# Minibinder design against a HicA family toxin

The target is a type II toxin-antitoxin system HicA family toxin from Caudoviricetes.

Target sequence: MTVARRQESDVVGAVLEAAGLEYSVHVGRKHVKVKWELGGRKFSYSCAKTPSDWRALENCRCSVRRILRAEGVSV

Starting binder sequence: SIEEVRRLVRRLEREGLARFFSEEDLRVLREVKDAYEGAVRVRNRVMMAIVEAKRRGAPPSIVERLHEIANELSALADRFEEEERRAAS

Predicted structure:
């Protein structure tokens, strides 16, 4: 898998995988929703369906890492 | 409907929860133009507000109120997506 031309959901999934978390991917008409659970609480993050530019991908990565860190997960 | 999303945004403001959102994110909350897209985008911004609330040491009750609104937005997004799927079939 190349790093170039990734979708936002691929980046979110990679962060969750690196954290050792199970997750599910739900493809909708215009968005992809990535869902996971921590401490009995359900989390989700909605991603663009089409490939995003570099800045948007980095924003997604940072956002998900911040969400996980706020829950006490080392990422 | 879009009004359900806007009602949740007004609830965030009325309950003093808007202080946990960045200026850019506040713009997202106030520019809701579509029910499904609005529910999706606003929910992502509420998740970032939860992060900020925890960073500031907000009381657990404040964090829970933000989670409740995020859950309601998730439920709206799921319902709107199902409605669109039925309309398209």
């Amino acid at each position: 898998m190349t790093v170039a031309r990734r979708q936002e959901s691929d980046v979110v999934g990679a962060v969750l995988e690196a954290a050792g978390l199970e997750y599910s991917v739900h493809v909708g008409r215009k968005h992809v929703k990535v869902k996971w659970e921590l401490g009995g609480r359900k989390f989700s993050y909605s991603c663009a369906k089409t490939p995003s530019d570099w800045r948007a991908l980095e924003n997604c990565r940072c956002s998900v890492r911040r969400i996980l860190r706020a829950e006490g997960v080392s990422v | 409907s879009i009004e359900e999303v806007r009602r949740l945004v007004r609830r965030l403001e009325r309950e003093g929860l808007a202080r946990f959102f960045s200026e850019e994110d506040l713009r997202v909350l106030r520019e809701v133009k579509d029910a499904y897209e609005g529910a999706v985008r606003v929910r992502n911004r509420v998740m970032m507000a939860i992060v900020e609330a925890k960073r500031r040491g907000a009381p657990p009750s404040i964090v829970e109120r933000l989670h409740e609104i995020a859950n309601e937005l998730s439920a709206l997004a799921d319902r709107f997506e199902e409605e669109e799927r039925r309309a398209a079939s």

All structures here are computed models, and every effect on binding is a prediction, not a measurement.

## 1. Binder positions 64 and 74

Judged against the running best, still the starting design, E64->Y + S74->H is predicted to diminish binding sharply. Both sit on the binder's helix 4, where E64 forms a salt bridge with target R41 and S74 grazes target S44. The candidate has no reliable pose. Tyrosine cannot supply the charge that pairs with R41, but the larger residue at 74 may also contribute.

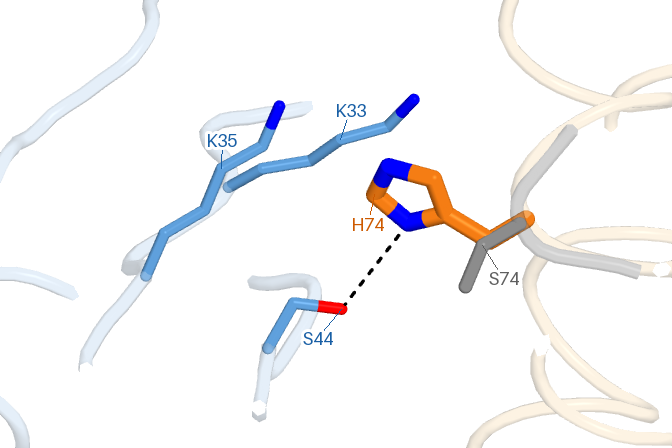
S74->H near target K33, K35 and S44, with the old side chain gray, the new one orange and target residues blue. Dashes in these pictures mark polar contacts in a single prediction; a bond that most other predictions lack is treated as absent in the text.

## 2. Binder positions 64 and 67

E64->D + H67->Q sends predicted binding far below the running best. Both original residues engage target R41, E64 by charge and H67 by packing. Aspartate has less reach and glutamine lacks the ring, so both contacts may suffer, though the model is too uncertain to show this.

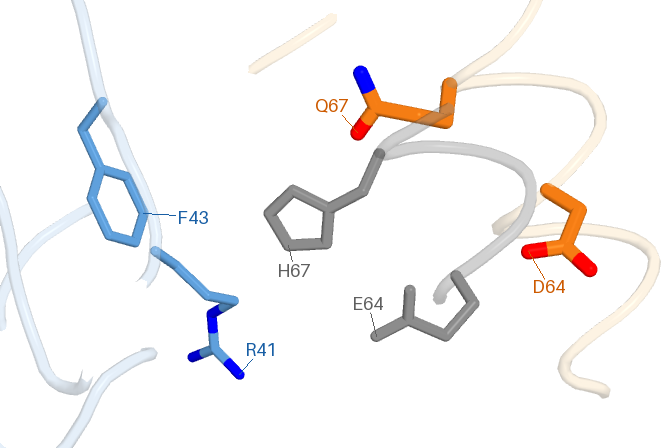
E64->D + H67->Q beside target R41 and F43.

## 3. Binder positions 37 and 44

With E37->R + N44->S, the binder is expected to bind much less tightly. On helix 3, E37 hydrogen-bonds to target H31, while N44 lies against target Y45 and bonds to the backbone of target S46. No dependable pose emerges. Arginine may be unwelcome near the target's basic R29–K30 loop, and serine may be too short to reach the strand.

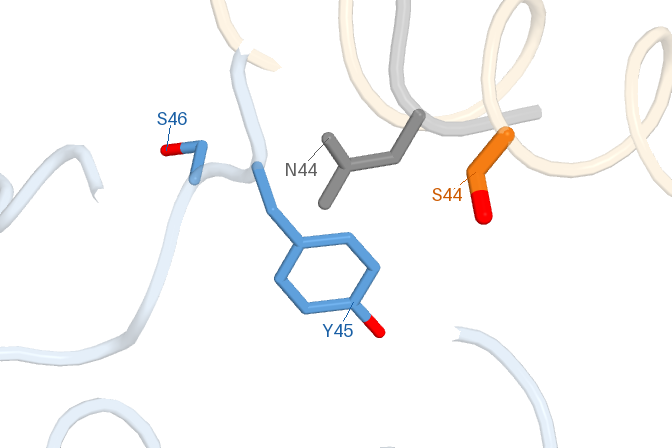
N44->S beside target Y45 and S46.

## 4. Binder position 40

V40->Y is predicted to leave binding about as it is. Valine on helix 3 rests on target H31, and tyrosine extends that contact to target K33 and S46. There is evidently room for a ring, but wider packing alone brings no clear benefit, and valine stays.

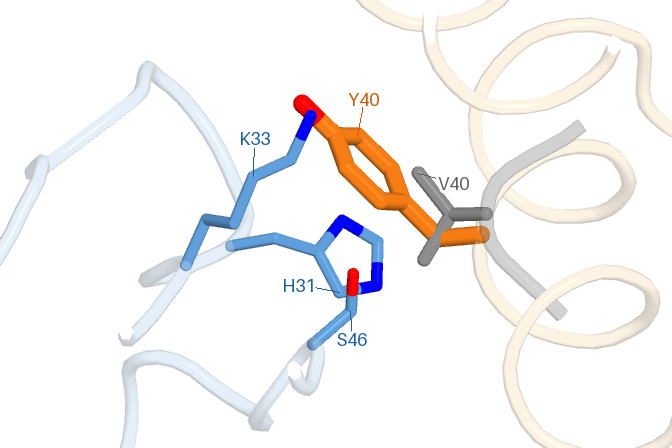
V40->Y among target H31, K33 and S46.

## 5. Binder positions 45 and 54

Under R45->Y + K54->I, predicted affinity goes down steeply. The binder's R45 only brushes target Y45, and its replacement makes no lasting contact. Isoleucine at 54 still touches target A70 but gives up lysine's salt bridge to target E71. That loss is a plausible cause, though it is not isolated. New salt bridges from binder D78 and E81 to target K35 and K33, respectively, do not compensate.

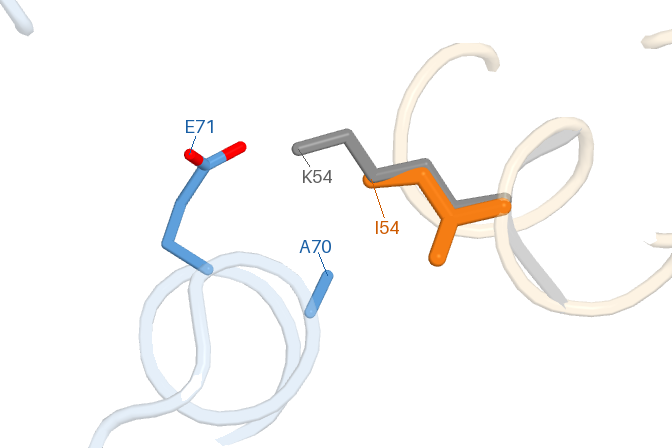
K54->I beside target A70 and E71.

## 6. Binder positions 36 and 74

The predicted effect of Y36->E + S74->D is an improvement, and this candidate becomes the running best. Position 36 on helix 3 trades packing against target H31 for a hydrogen bond to it. Position 74 goes from grazing target S44 to a salt bridge with target K33. Acids plausibly suit this lysine-rich region, although neither mutation can be credited alone.

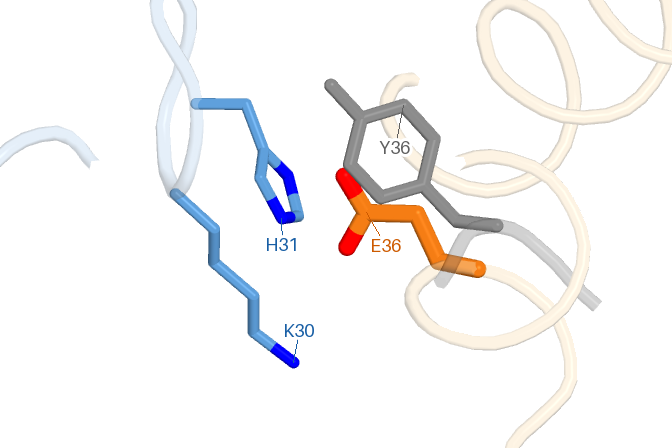
Y36->E near target K30 and H31.

## 7. Binder positions 48 and 64

Judged against the new running best, M48->Y + E64->Y confers greatly diminished binding in the model. M48 on helix 3 nestles against S63, R66 and I67 of the target's helix, where a rigid ring may fit less well than flexible methionine. The mutation at 64 again removes the acid facing target R41. With no trustworthy pose, either explanation remains open.

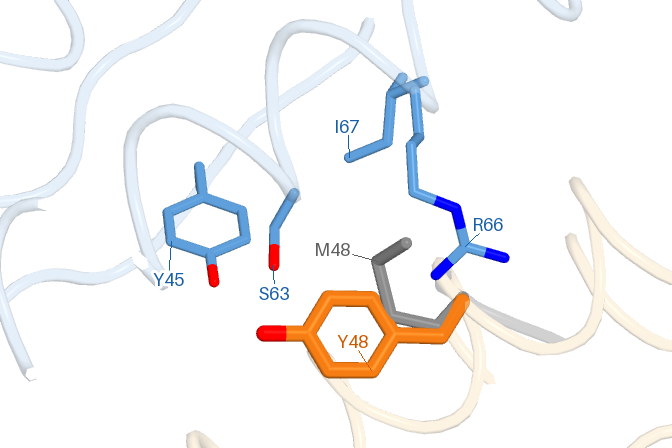
M48->Y, laid onto the earlier design's pose, near target Y45, S63, R66 and I67.

## 8. Binder positions 51 and 54

V51->I + K54->I puts predicted binding well below the running best, with no convincing pose. V51 fits against target R66, I67 and A70, where an extra carbon might cause crowding. Position 54 again loses the charge that pairs with target E71. Both candidates carrying K54->I fare badly, which suggests that the lysine matters without proving it.

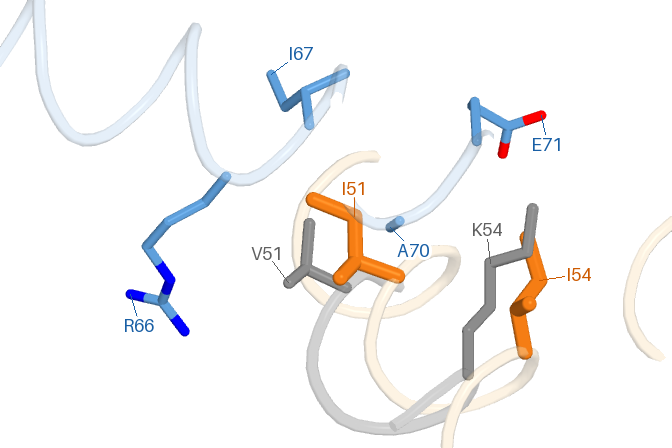
V51->I + K54->I along target R66, I67, A70 and E71.

## 9. Binder positions 64 and 84

With E64->F + E84->D, the binder is expected to bind far less tightly. Phenylalanine makes no persistent contact in place of the salt bridge to target R41. Near the end of helix 4, E84 pairs with target R29 and K30, whereas the shorter aspartate only skims R29. Binder E36 also loses its hydrogen bond to target H31. Every replacement of E64 accompanies a large predicted loss, though always alongside another mutation.

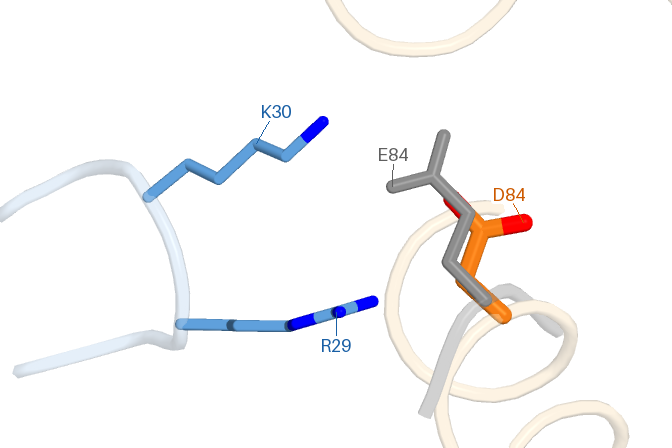
E84->D near target R29 and K30.

## 10. Binder position 43

R43->L strengthens predicted binding and is carried forward. Arginine on helix 3 hydrogen-bonds to the side chain and backbone of target S44, which leucine hardly touches. The gains appear nearby: binder N44 now packs against target S46, and binder D74 adds a backbone hydrogen bond to target K33 and a salt bridge to target K35. Removing a long, positive side chain may let D74 settle against these lysines, outweighing the lost bonds.

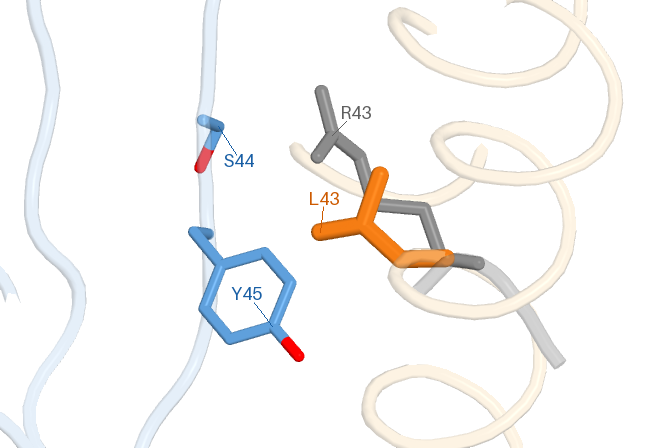
R43->L beside target S44 and Y45.

## 11. Binder positions 81 and 84

Under E81->K + E84->V, computed affinity goes down. Lysine at 81 lies against target G28, as glutamate does. E84 by now only grazes target R29 and K30, and valine retains a faint touch on R29. Binder M48 also slips off target R66. The direct contacts change little, so the cause may be the loss of two acids facing a basic loop.

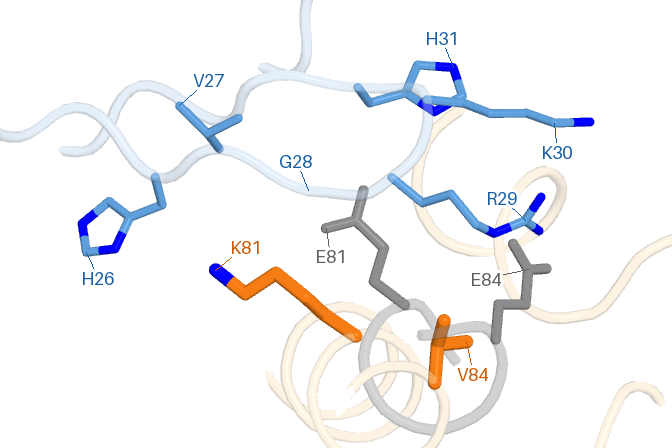
E81->K + E84->V along the target stretch from H26 to H31.

## 12. Binder positions 81 and 88

The predicted effect of E81->K + A88->E is roughly neutral, and the running best stays. K81 again rests on target G28, position 88 brushes target R29 before and after, and the retained binder E84 now packs against R29. This points to E84->V as the trouble in the previous candidate, although the added acid at 88 could instead be offsetting a cost of K81.

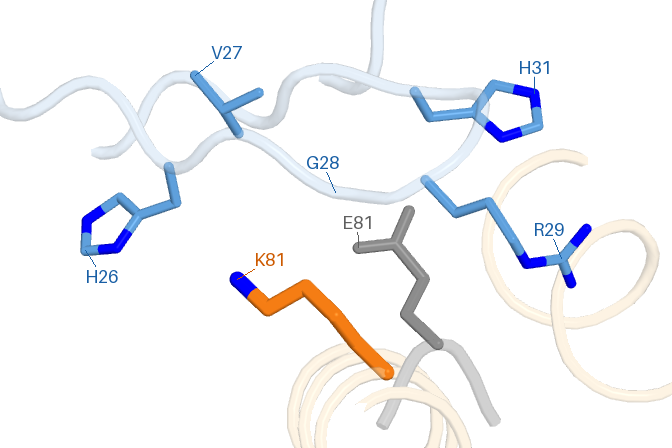
E81->K near target H26, V27, G28, R29 and H31.

## 13. Binder positions 48 and 74

Judged against the running best, M48->V + D74->E is predicted to diminish binding severely. Valine loses target I67 and only skims target S63 and R66. Glutamate keeps the charge of D74 but loses its salt bridges to target K33 and K35 and its hydrogen bonds to K33 and target S44. Binder H67 gains a hydrogen bond to target R41 but leaves target F43. Side-chain length seems to matter at both sites, though their shares cannot be separated.

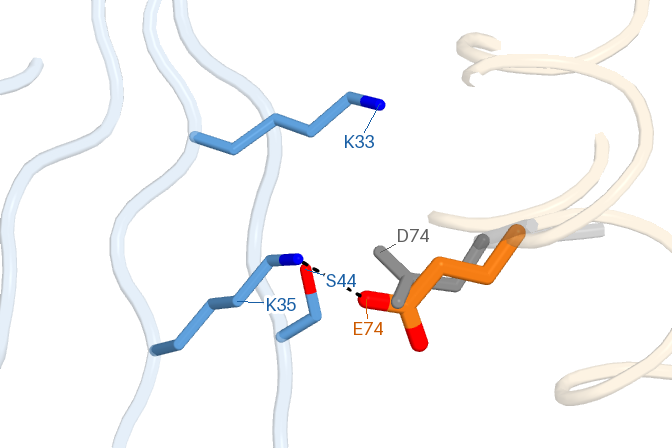
D74->E among target K33, K35 and S44.

## 14. Binder positions 40 and 81

V40->H + E81->D lifts predicted binding above the running best, and both mutations are kept. Histidine preserves valine's packing on target H31 and S46 and adds a hydrogen bond to S46, which the earlier tyrosine does not make. D81 stays against target G28, while binder E36 and E84 gain packing on target K30 and R29, respectively. The new bond is an attractive explanation, but D81 may contribute.

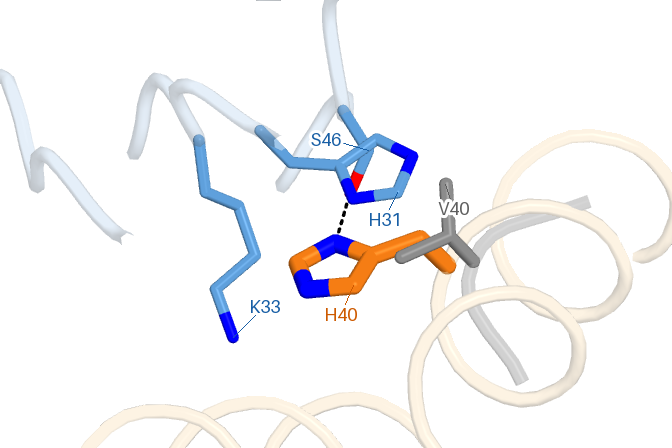
V40->H among target H31, K33 and S46.

## 15. Binder position 40

With H40->I, the binder is expected to bind less tightly. Isoleucine still packs against target H31 and S46 but cannot hydrogen-bond to S46. Binder E36 loses its contacts with target K30 and H31, and binder M48 loses target R66. A new bond from binder D81 to the backbone of target R29 does not make up the difference. This single mutation supports a real role for histidine, probably through its polar ring.

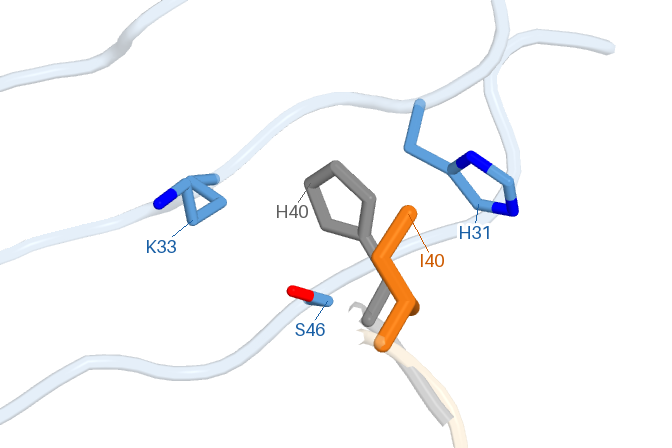
H40->I among target H31, K33 and S46.

## 16. Binder positions 44 and 67

N44->E + H67->D weakens binding in the prediction. Glutamate keeps contact with target Y45 but lacks the amide donor that likely bonds to the backbone of target S46, and that bond disappears. D67 exchanges histidine's packing on target R41 and F43 for a salt bridge to R41, while binder E64 loses its own, so the acids may be competing. Binder M47 also leaves F43, and binder K54 comes close to the like-charged R41.

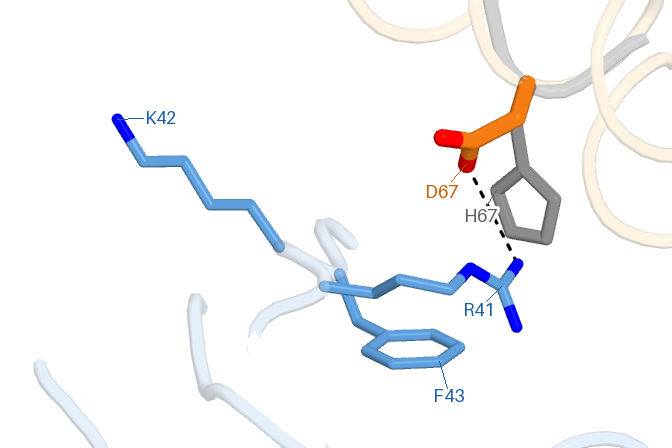
H67->D beside target R41, K42 and F43.

## The resulting design and what the target favors

The best design is candidate 14, carrying Y36->E + V40->H + R43->L + S74->D + E81->D. It is predicted to bind far better than the start, with a confidently modeled interface.

Final binder sequence: SIEEVRRLVRRLEREGLARFFSEEDLRVLREVKDAEEGAHRVLNRVMMAIVEAKRRGAPPSIVERLHEIANELDALADRFDEEERRAAS

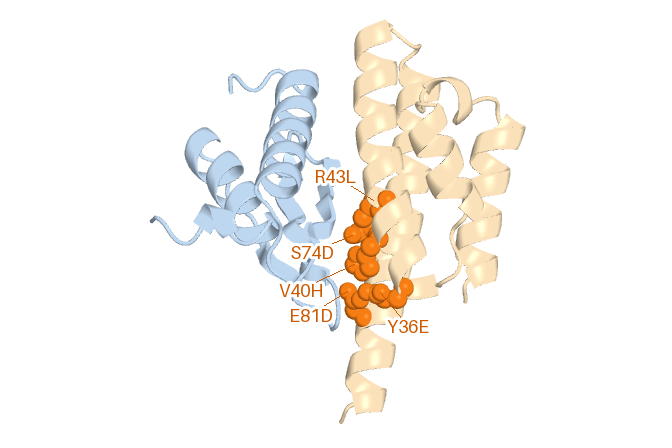
The final complex, with the target pale blue, the binder pale orange and side chains that differ from the start as orange spheres.

The predictions favor a polar beginning to the binder's helix 3: E36 and E37 bonding to target H31, and H40 and N44 bonding to target S46. Leucine is preferred to arginine at 43. Farther along, binder M47, M48 and V51 form a nonpolar patch around target I67, and binder K54 pairs with target E71.

On helix 4, they favor acids facing the target's basic residues: E64 at R41, D74 and D78 at K33 and K35, and E84 near R29. Binder H67 covers target R41 and F43, while positions 81 and 88 appear more forgiving.

The models argue against isoleucine in place of H40. Less certainly, because the mutations come in pairs, they discourage replacing N44, K54, E64 or H67, resizing M48 or V51, lengthening D74, and shortening or neutralizing E84. Complementary charge appears to help most when the side chain also has the reach and shape to meet its partner.